# Reading a helical minibinder against UPF0102 protein BJG00_003310

Target, UPF0102 protein BJG00_003310 from unclassified Limnothrix (possibly one domain of it): MTPRSQGSDRRSTAAQLGELGEAFVAAWLIQEGWTIEARRWRCRAGELDLVARSGQELAFVEVKTRSPGNWDRNGALAITPAKQLKLLRAAELFLIQHPQWAHLARRFDVALVGRSARGAVTRPVAEWTDRSNPQLNLKLPHELPHELTNEFITLGEPMQFQGQALVLWDYWPGAIEFDG

Starting design, a minibinder of 69 residues: MSRRRSPDGRPTADDLFDGYIRLARRGKTDSEIALWQMRQMSEAGYSDEEAFDILDQLEAKFDALEAAQ

This is the structural model for those sequences.
């Protein structure tokens, strides 16, 4: 059975887009060699979108997903102080429940995902990135010689993912720092 | 003058949100403000559960501010 009916979902359109963006970033992280340890992990302090592990690092990843309309309105990438504290507390609670990872170097990452409007005229995304930091470069796939599949997510390139055209615009490793 | 303190004199979410506005205007980063807010709650003796409630209220204030933009 191949489930494809996301059009009859009981969630709001915004919630569906957010979940799709999280899944897209998770797929990209796996491609980049990370293990996804949790998705949408909830606790009293809040919710962690993704928790990923690679080597001696544990990344708590906040995923910002935007539609084309929000692109044109310069959607804010800022994470408020209260949200940052909720992320910090949720990460602490996560590690209390997963002490085997308490020794890992934790970091808080931010990912920006876009969705192309179906049937709409596409605009260049250059204006969209003037608030983004292109210096937060991400490892690109080694090669794309013979196919563009869901296995190869390239930063800045639109692709079909679960029936939607998505793009991973930016990824900021360690975007949130709590210690100087 | 600050709007009001809670009945026990500890800073409310309103107080901490006003502090965010003032510190942001002075050029503090969101991370610096987050640490300041955490210190205020810790020094006031808020329990973890009370601090979580304050954080929920602060998040709602930011959401309302964004929606009014």
């Amino acid at each position: 059975m191949t489930p494809r009916s996301q059009g009859s979902d009981r969630r709001s359109t915004a919630a569906q887009l957010g979940e799709l963006g999280e899944a897209f970033v998770a797929a990209w992280l796996i491609q980049e060699g990370w293990t996804i340890e949790a998705r949408r992990w909830r606790c009293r302090a809040g919710e962690l979108d993704l928790v990923a592990r690679s080597g001696q690092e544990l990344a708590f990843v906040e995923v910002k997903t935007r539609s084309p309309g929000n692109w044109d309105r310069n959607g804010a990438l800022a994470i408020t102080p209260a949200k940052q504290l909720k992320l910090l507390r949720a990460a602490e609670l996560f590690l209390i429940q997963h002490p085997q990872w308490a020794h890992l170097a934790r970091r808080f990452d931010v990912a920006l995902v876009g969705r192309s409007a179906r049937g709409a005229v596409t605009r260049p995304v250059a204006e969209w990135t003037d608030r983004s930091n292109p210096q937060l470069n991400l490892k690109l796939p080694h090669e794309l010689p013979h196919e563009l599949t869901n296995e190869f997510i390239t930063l800045g390139e639109p692709m079909q993912f679960q029936g939607q055209a998505l793009v991973l615009w930016d990824y900021w490793p360690g975007a949130i720092e709590f210690d100087g | 003058m600050s709007r009001r303190r809670s009945p026990d004199g500890r800073p409310t979410a309103d107080d901490l949100f006003d502090g965010y506005i003032r510190l942001a205007r002075r050029g503090k980063t969101d991370s610096e403000i987050a640490l300041w807010q955490m210190r205020q709650m810790s020094e006031a003796g808020y329990s973890d559960e009370e601090a979580f409630d304050i954080l929920d209220q602060l998040e709602a204030k930011f959401d309302a501010l964004e929606a009014a933009q």

## The site

The target offers a helix running from Pro81 to Arg89, flanked by loop residues Arg44, Ala45, Ile79 and Thr80, with Glu177 to Asp179 near its C-terminus. The surface mixes nonpolar spots (Pro81, Ala82, Leu85) with positive charges (Arg44, Lys83, Lys86, Arg89).

The binder answers with helices 2 and 3. In helix 2, Ile33, Ala34 and Met38 cover Pro81 and Leu85. In helix 3, Phe52 and Phe62 supply aromatic bulk, while Glu49, Asp53, Asp56 and Glu59 face the target's basic residues.

Structures and outcomes here are all computed by a structural model; they are plausible but have not been tested in the laboratory. Each variant is compared with the current lead, the best design so far.

## Leu58→Tyr

Leu58, in the binder's helix 3, lies at the margin of the target's Ala82. What happens when a larger, partly polar ring takes its place?

Prediction: the variant is inferior by the score, and the starting design remains the current lead. Leu58 makes only slight contact with Ala82, and the model does not place Tyr58 reliably, so the contacts cannot explain the drop.

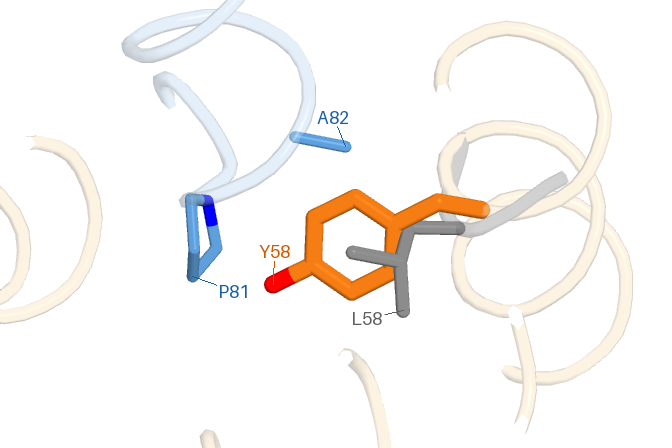
Close-up of Leu58→Tyr, with the old side chain in gray, the new one in orange and the target's Pro81 and Ala82 in blue. Here and below, any dashes link polar atoms that lie close in one sampled model; the description keeps to bonds found in a majority of the models.

## Phe52→Leu

Phe52 sits in helix 3, against the target's Arg44, Ala45 and Arg89. Would a smaller, non-aromatic side chain serve as well?

Prediction: this replacement is helpful, and the variant becomes the current lead. Leu52 keeps Arg44 and Ala45 but gives up Arg89. Nearby, Leu58 now meets Ala82 and Glu59 meets Lys83, while Phe62 loses Pro81. Perhaps a compact nonpolar side chain simply suits this spot better than a bulky ring.

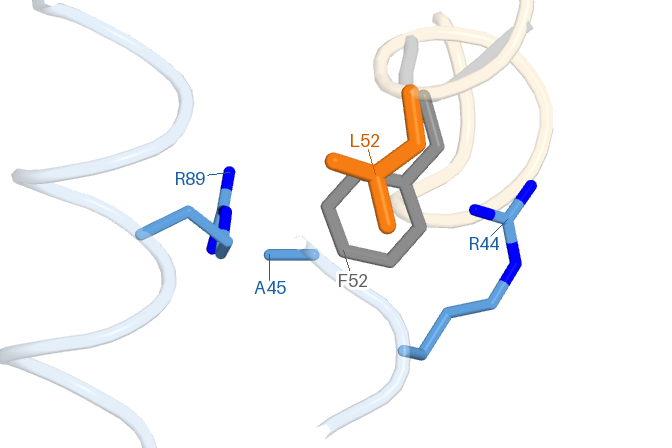
Close-up of Phe52→Leu, the old binder laid onto the new pose, with the target's Arg44, Ala45 and Arg89.

## Leu52→Met

Met is also nonpolar, but longer and more flexible. Can it replace the new Leu52?

Prediction: the variant is expected to be a weaker binder, so Leu52 stays. Met52 keeps Ala45 and reaches Lys86, but loses Arg44; Leu58 also loses Ala82. The likely lesson is that being nonpolar is not enough here, and that side-chain shape matters too.

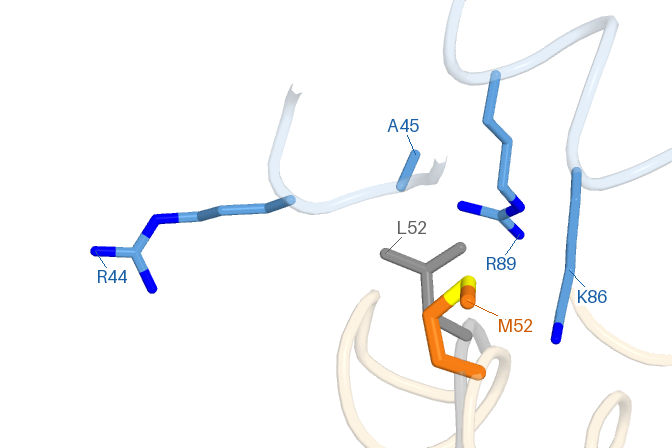
Close-up of Leu52→Met, with the target's Arg44, Ala45, Lys86 and Arg89.

## Phe62→Tyr

Phe62, towards the end of helix 3, rests against the target's Thr80. Does adding a hydroxyl to its ring change anything?

Prediction: the replacement is harmless, about level with the current lead, which is kept. Tyr62 touches Thr80, Pro81 and Ala82, whereas Leu58 loses Ala82. The ring is preserved, which may be why the swap is tolerated.

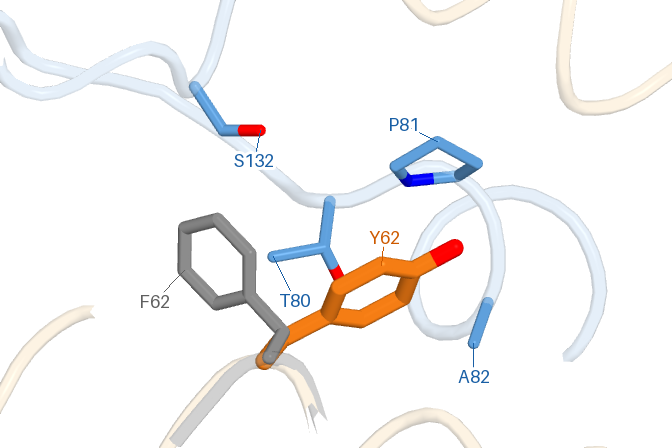
Close-up of Phe62→Tyr, with the target's Thr80, Pro81, Ala82 and Ser132.

## Ala24→Lys

Ala24, in helix 1, lies at the fringe of the interface near the target's Arg131. What does a long, positively charged side chain do there?

Prediction: the replacement is strongly harmful, and the lead is unchanged. Lys24 finds no lasting contact and the whole pose shifts. Phe62 gains Pro81, but Thr29 and the backbone of Ser31 let go of the target's Asp130, and Asp30 moves away from that like charge. Placing a positive charge near Arg131 is a plausible cause, though the shift makes it uncertain.

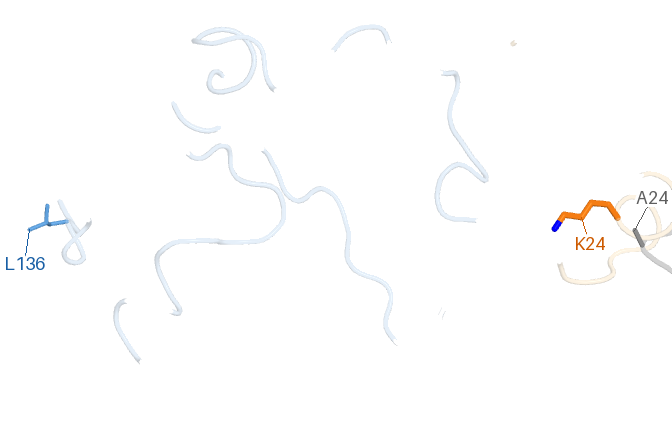
Close-up of Ala24→Lys, with the target's Leu136.

## Leu35→Gln

Leu35, in helix 2, contacts the target's Gly180 near the C-terminus. Could a polar side chain do better?

Prediction: the variant is superior by the score and becomes the current lead, now carrying Leu52 and Gln35. Gln35 has only a light touch on Glu177. The contacts with Asp130 vanish and Phe62 gains Pro81, just as in the Lys24 variant, so those changes alone do not decide the outcome. A polar side chain may simply suit this polar edge.

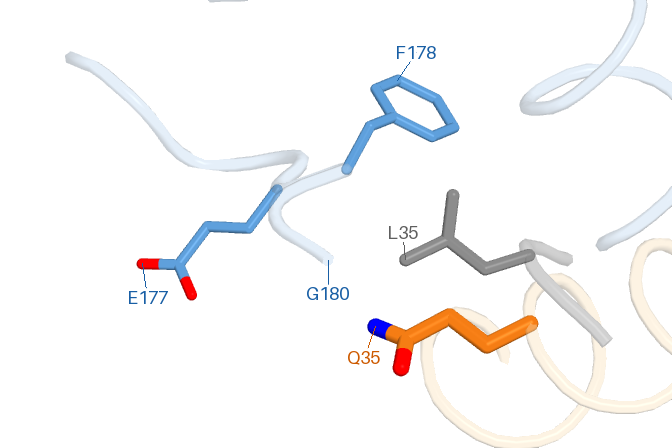
Close-up of Leu35→Gln, with the target's Glu177, Phe178 and Gly180.

## Leu52→Asp

Position 52 has two of the target's arginines nearby. Would a negative charge exploit them?

Prediction: the variant is far inferior by the score, and Leu52 stays. Asp52 does form a salt bridge with Arg89 and still touches Ala45, but Glu59 loses Lys83. The new charge pair apparently does not repay the loss of a nonpolar side chain.

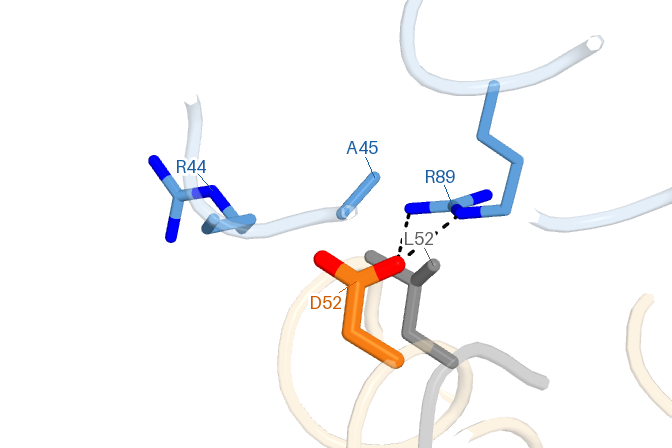
Close-up of Leu52→Asp, with the target's Arg44, Ala45 and Arg89.

## Glu59→Tyr

Glu59, in helix 3, lies along the target's Lys83 and Lys86. Can an aromatic ring take over from the acid?

Prediction: the replacement is severely harmful, and the lead is kept. The model gives Tyr59 no dependable position. Removing a negative charge beside two lysines is the likeliest reason.

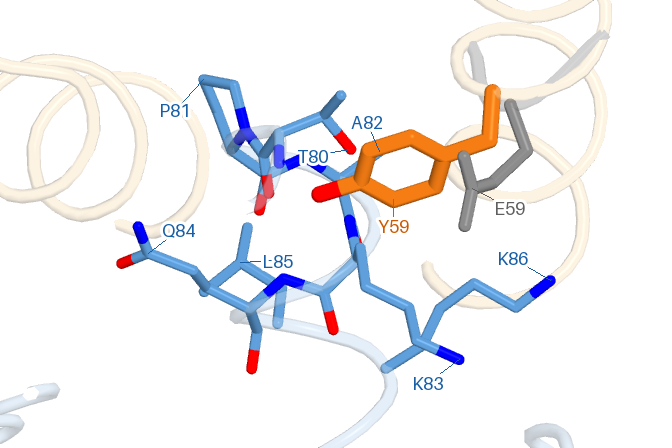
Close-up of Glu59→Tyr, the variant laid onto the earlier design's pose, with the target's Thr80, Pro81, Ala82, Lys83, Gln84, Leu85 and Lys86.

## Gln37→Ala

Gln37, in helix 2, lightly brushes the target's Pro81, Ala82 and Leu85. Is so modest a contact dispensable?

Prediction: the variant is expected to be a much weaker binder, so Gln37 remains. Ala37 has no lasting contact, and Glu59 loses Lys83. Ala is probably too short to cover this part of the target.

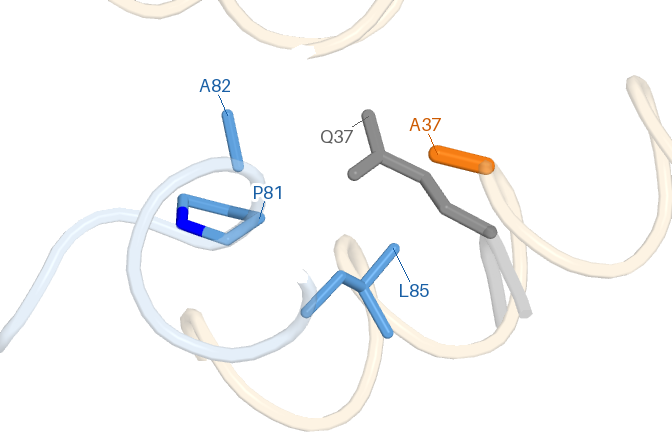
Close-up of Gln37→Ala, with the target's Pro81, Ala82 and Leu85.

## Leu58→Ile

Leu58 now rests against the target's Ala82. Ile has the same size and polarity but branches differently: is it equivalent?

Prediction: the replacement is harmful, and Leu58 stays. Ile58 still touches Ala82, so the listed contacts give no reason for the decline.

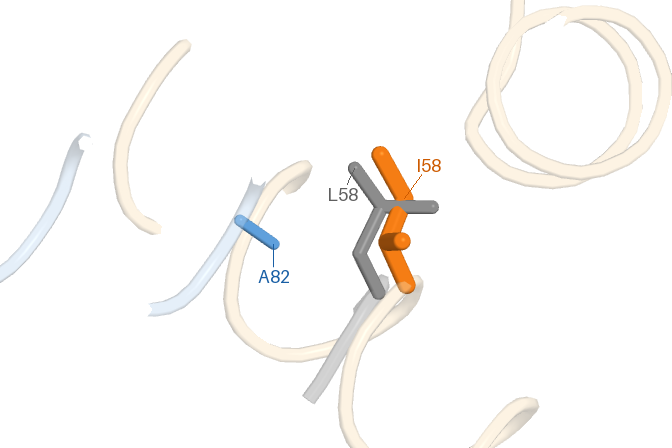
Close-up of Leu58→Ile, with the target's Ala82.

## Phe62→Leu

Phe62 now spans the target's Thr80, Pro81 and Ala82. Can a nonpolar side chain without a ring hold the same ground?

Prediction: the variant is far inferior by the score, and Phe62 is retained. Leu62 reaches only Thr80, and Glu59 loses Lys83. Losing the broad aromatic surface probably hurts, in keeping with the tolerance for Tyr.

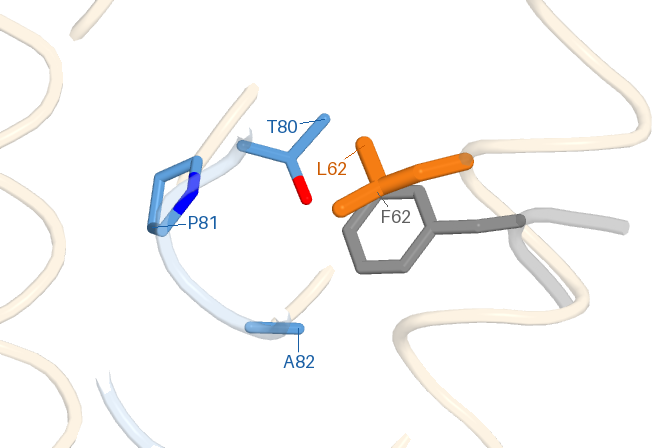
Close-up of Phe62→Leu, with the target's Thr80, Pro81 and Ala82.

## Glu49→Ile

Glu49, at the start of helix 3, forms a salt bridge with the target's Arg44. What if it becomes nonpolar?

Prediction: the replacement is strongly harmful, and Glu49 stays. Ile49 makes no lasting contact. It cannot pair with Arg44's charge, which likely accounts for the loss.

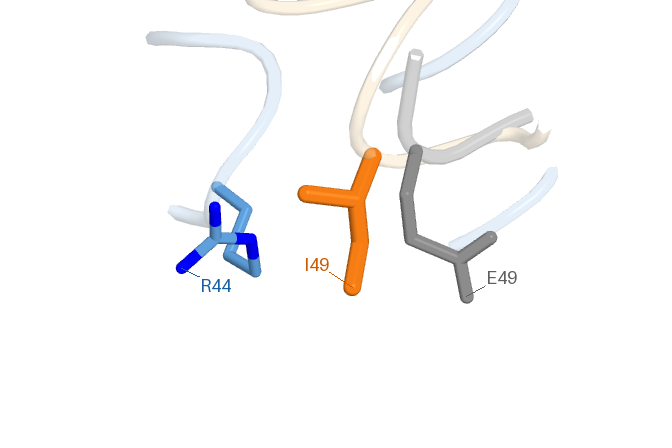
Close-up of Glu49→Ile, with the target's Arg44.

## Asp30→Tyr

Asp30, at the start of helix 2, rests on the target's Pro81. Would a larger aromatic side chain gain from the neighbouring surface?

Prediction: the variant is expected to be a weaker binder, and the lead is unchanged. Yet Tyr30 touches Ile79, Thr80 and Pro81, and Asp53 gains a salt bridge with Arg44. More contacts accompany a poorer result, and they do not explain it.

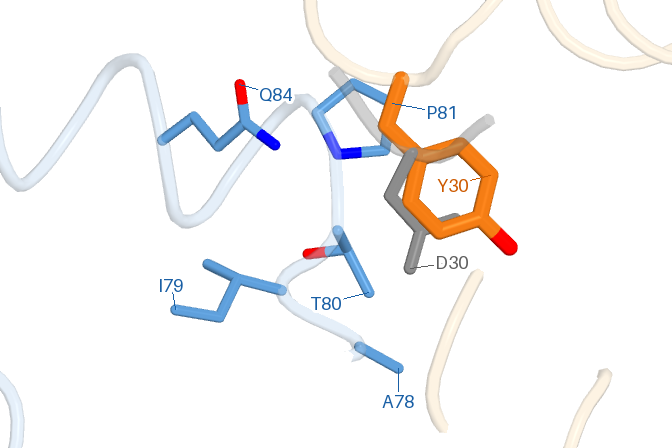
Close-up of Asp30→Tyr, with the target's Ala78, Ile79, Thr80, Pro81 and Gln84.

## Gln37→Phe

Position 37 returns, this time with a large nonpolar ring facing the target's Pro81, Ala82 and Leu85. Does it fit?

Prediction: the replacement is helpful, and the variant becomes the current lead, adding Phe37 to Leu52 and Gln35. Phe37 settles firmly against Pro81 where Gln37 had only light contacts. A nonpolar ring beside a proline is a reasonable explanation.

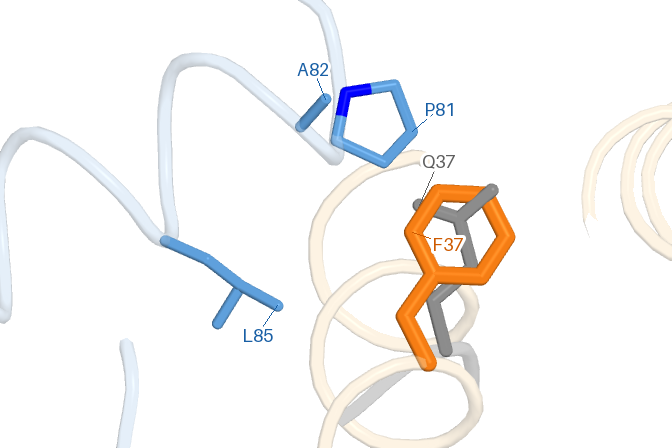
Close-up of Gln37→Phe, with the target's Pro81, Ala82 and Leu85.

## Phe62→Tyr, alongside Phe37

Does the hydroxyl at position 62 matter now that Phe37 is nearby?

Prediction: the replacement is again harmless, with no clear gain, so Phe62 stays. Tyr62 keeps only Thr80, and Glu59 loses its contact and salt bridge with Lys86. Meanwhile Phe37 adds Ala82 and Leu85, and Leu58 meets Ala82. These gains and losses may roughly offset one another.

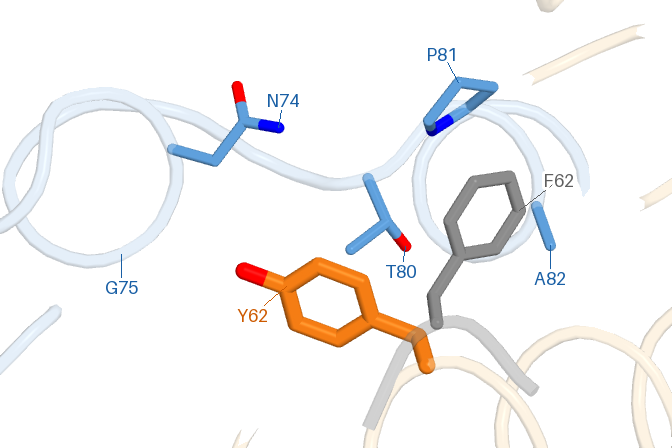
Close-up of Phe62→Tyr in the Phe37 background, with the target's Asn74, Gly75, Thr80, Pro81 and Ala82.

## The final design

The overall best design combines Phe52→Leu/Leu35→Gln/Gln37→Phe, and is predicted to be far superior to the start. In its confidently modelled interface, Gln35 hydrogen-bonds to the backbone of the target's Phe178.

Final design: MSRRRSPDGRPTADDLFDGYIRLARRGKTDSEIAQWFMRQMSEAGYSDEEALDILDQLEAKFDALEAAQ

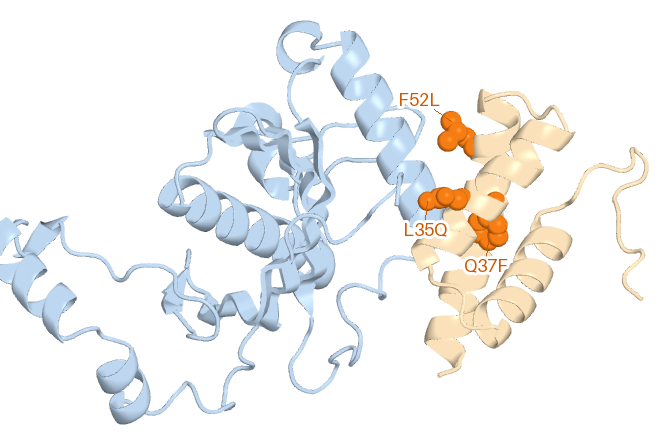
The whole final complex, target in pale blue and binder in pale orange, with the side chains that differ from the start as orange spheres.

## What this target wants from a binder

The predictions favor a nonpolar centre framed by acids. Around the target's Pro81, Ala82 and Leu85, they favor an aromatic at position 62, Phe or Tyr but not Leu, and Phe at 37, where Gln is weaker and Ala much worse. Beside Arg44 and Ala45, position 52 favors Leu over Phe, Met and especially Asp.

Against the basic residues, Glu49 and Glu59 are worth keeping: the one uncharged replacement tried at each is strongly unfavorable. At the C-terminal edge, Gln35 is preferred to Leu. Leu58 and Asp30 also resist the changes tried, for reasons the contacts leave open.

Best avoided are a positive charge at position 24, a lone acid in the nonpolar spot at 52, and the assumption that more contacts mean stronger predicted binding.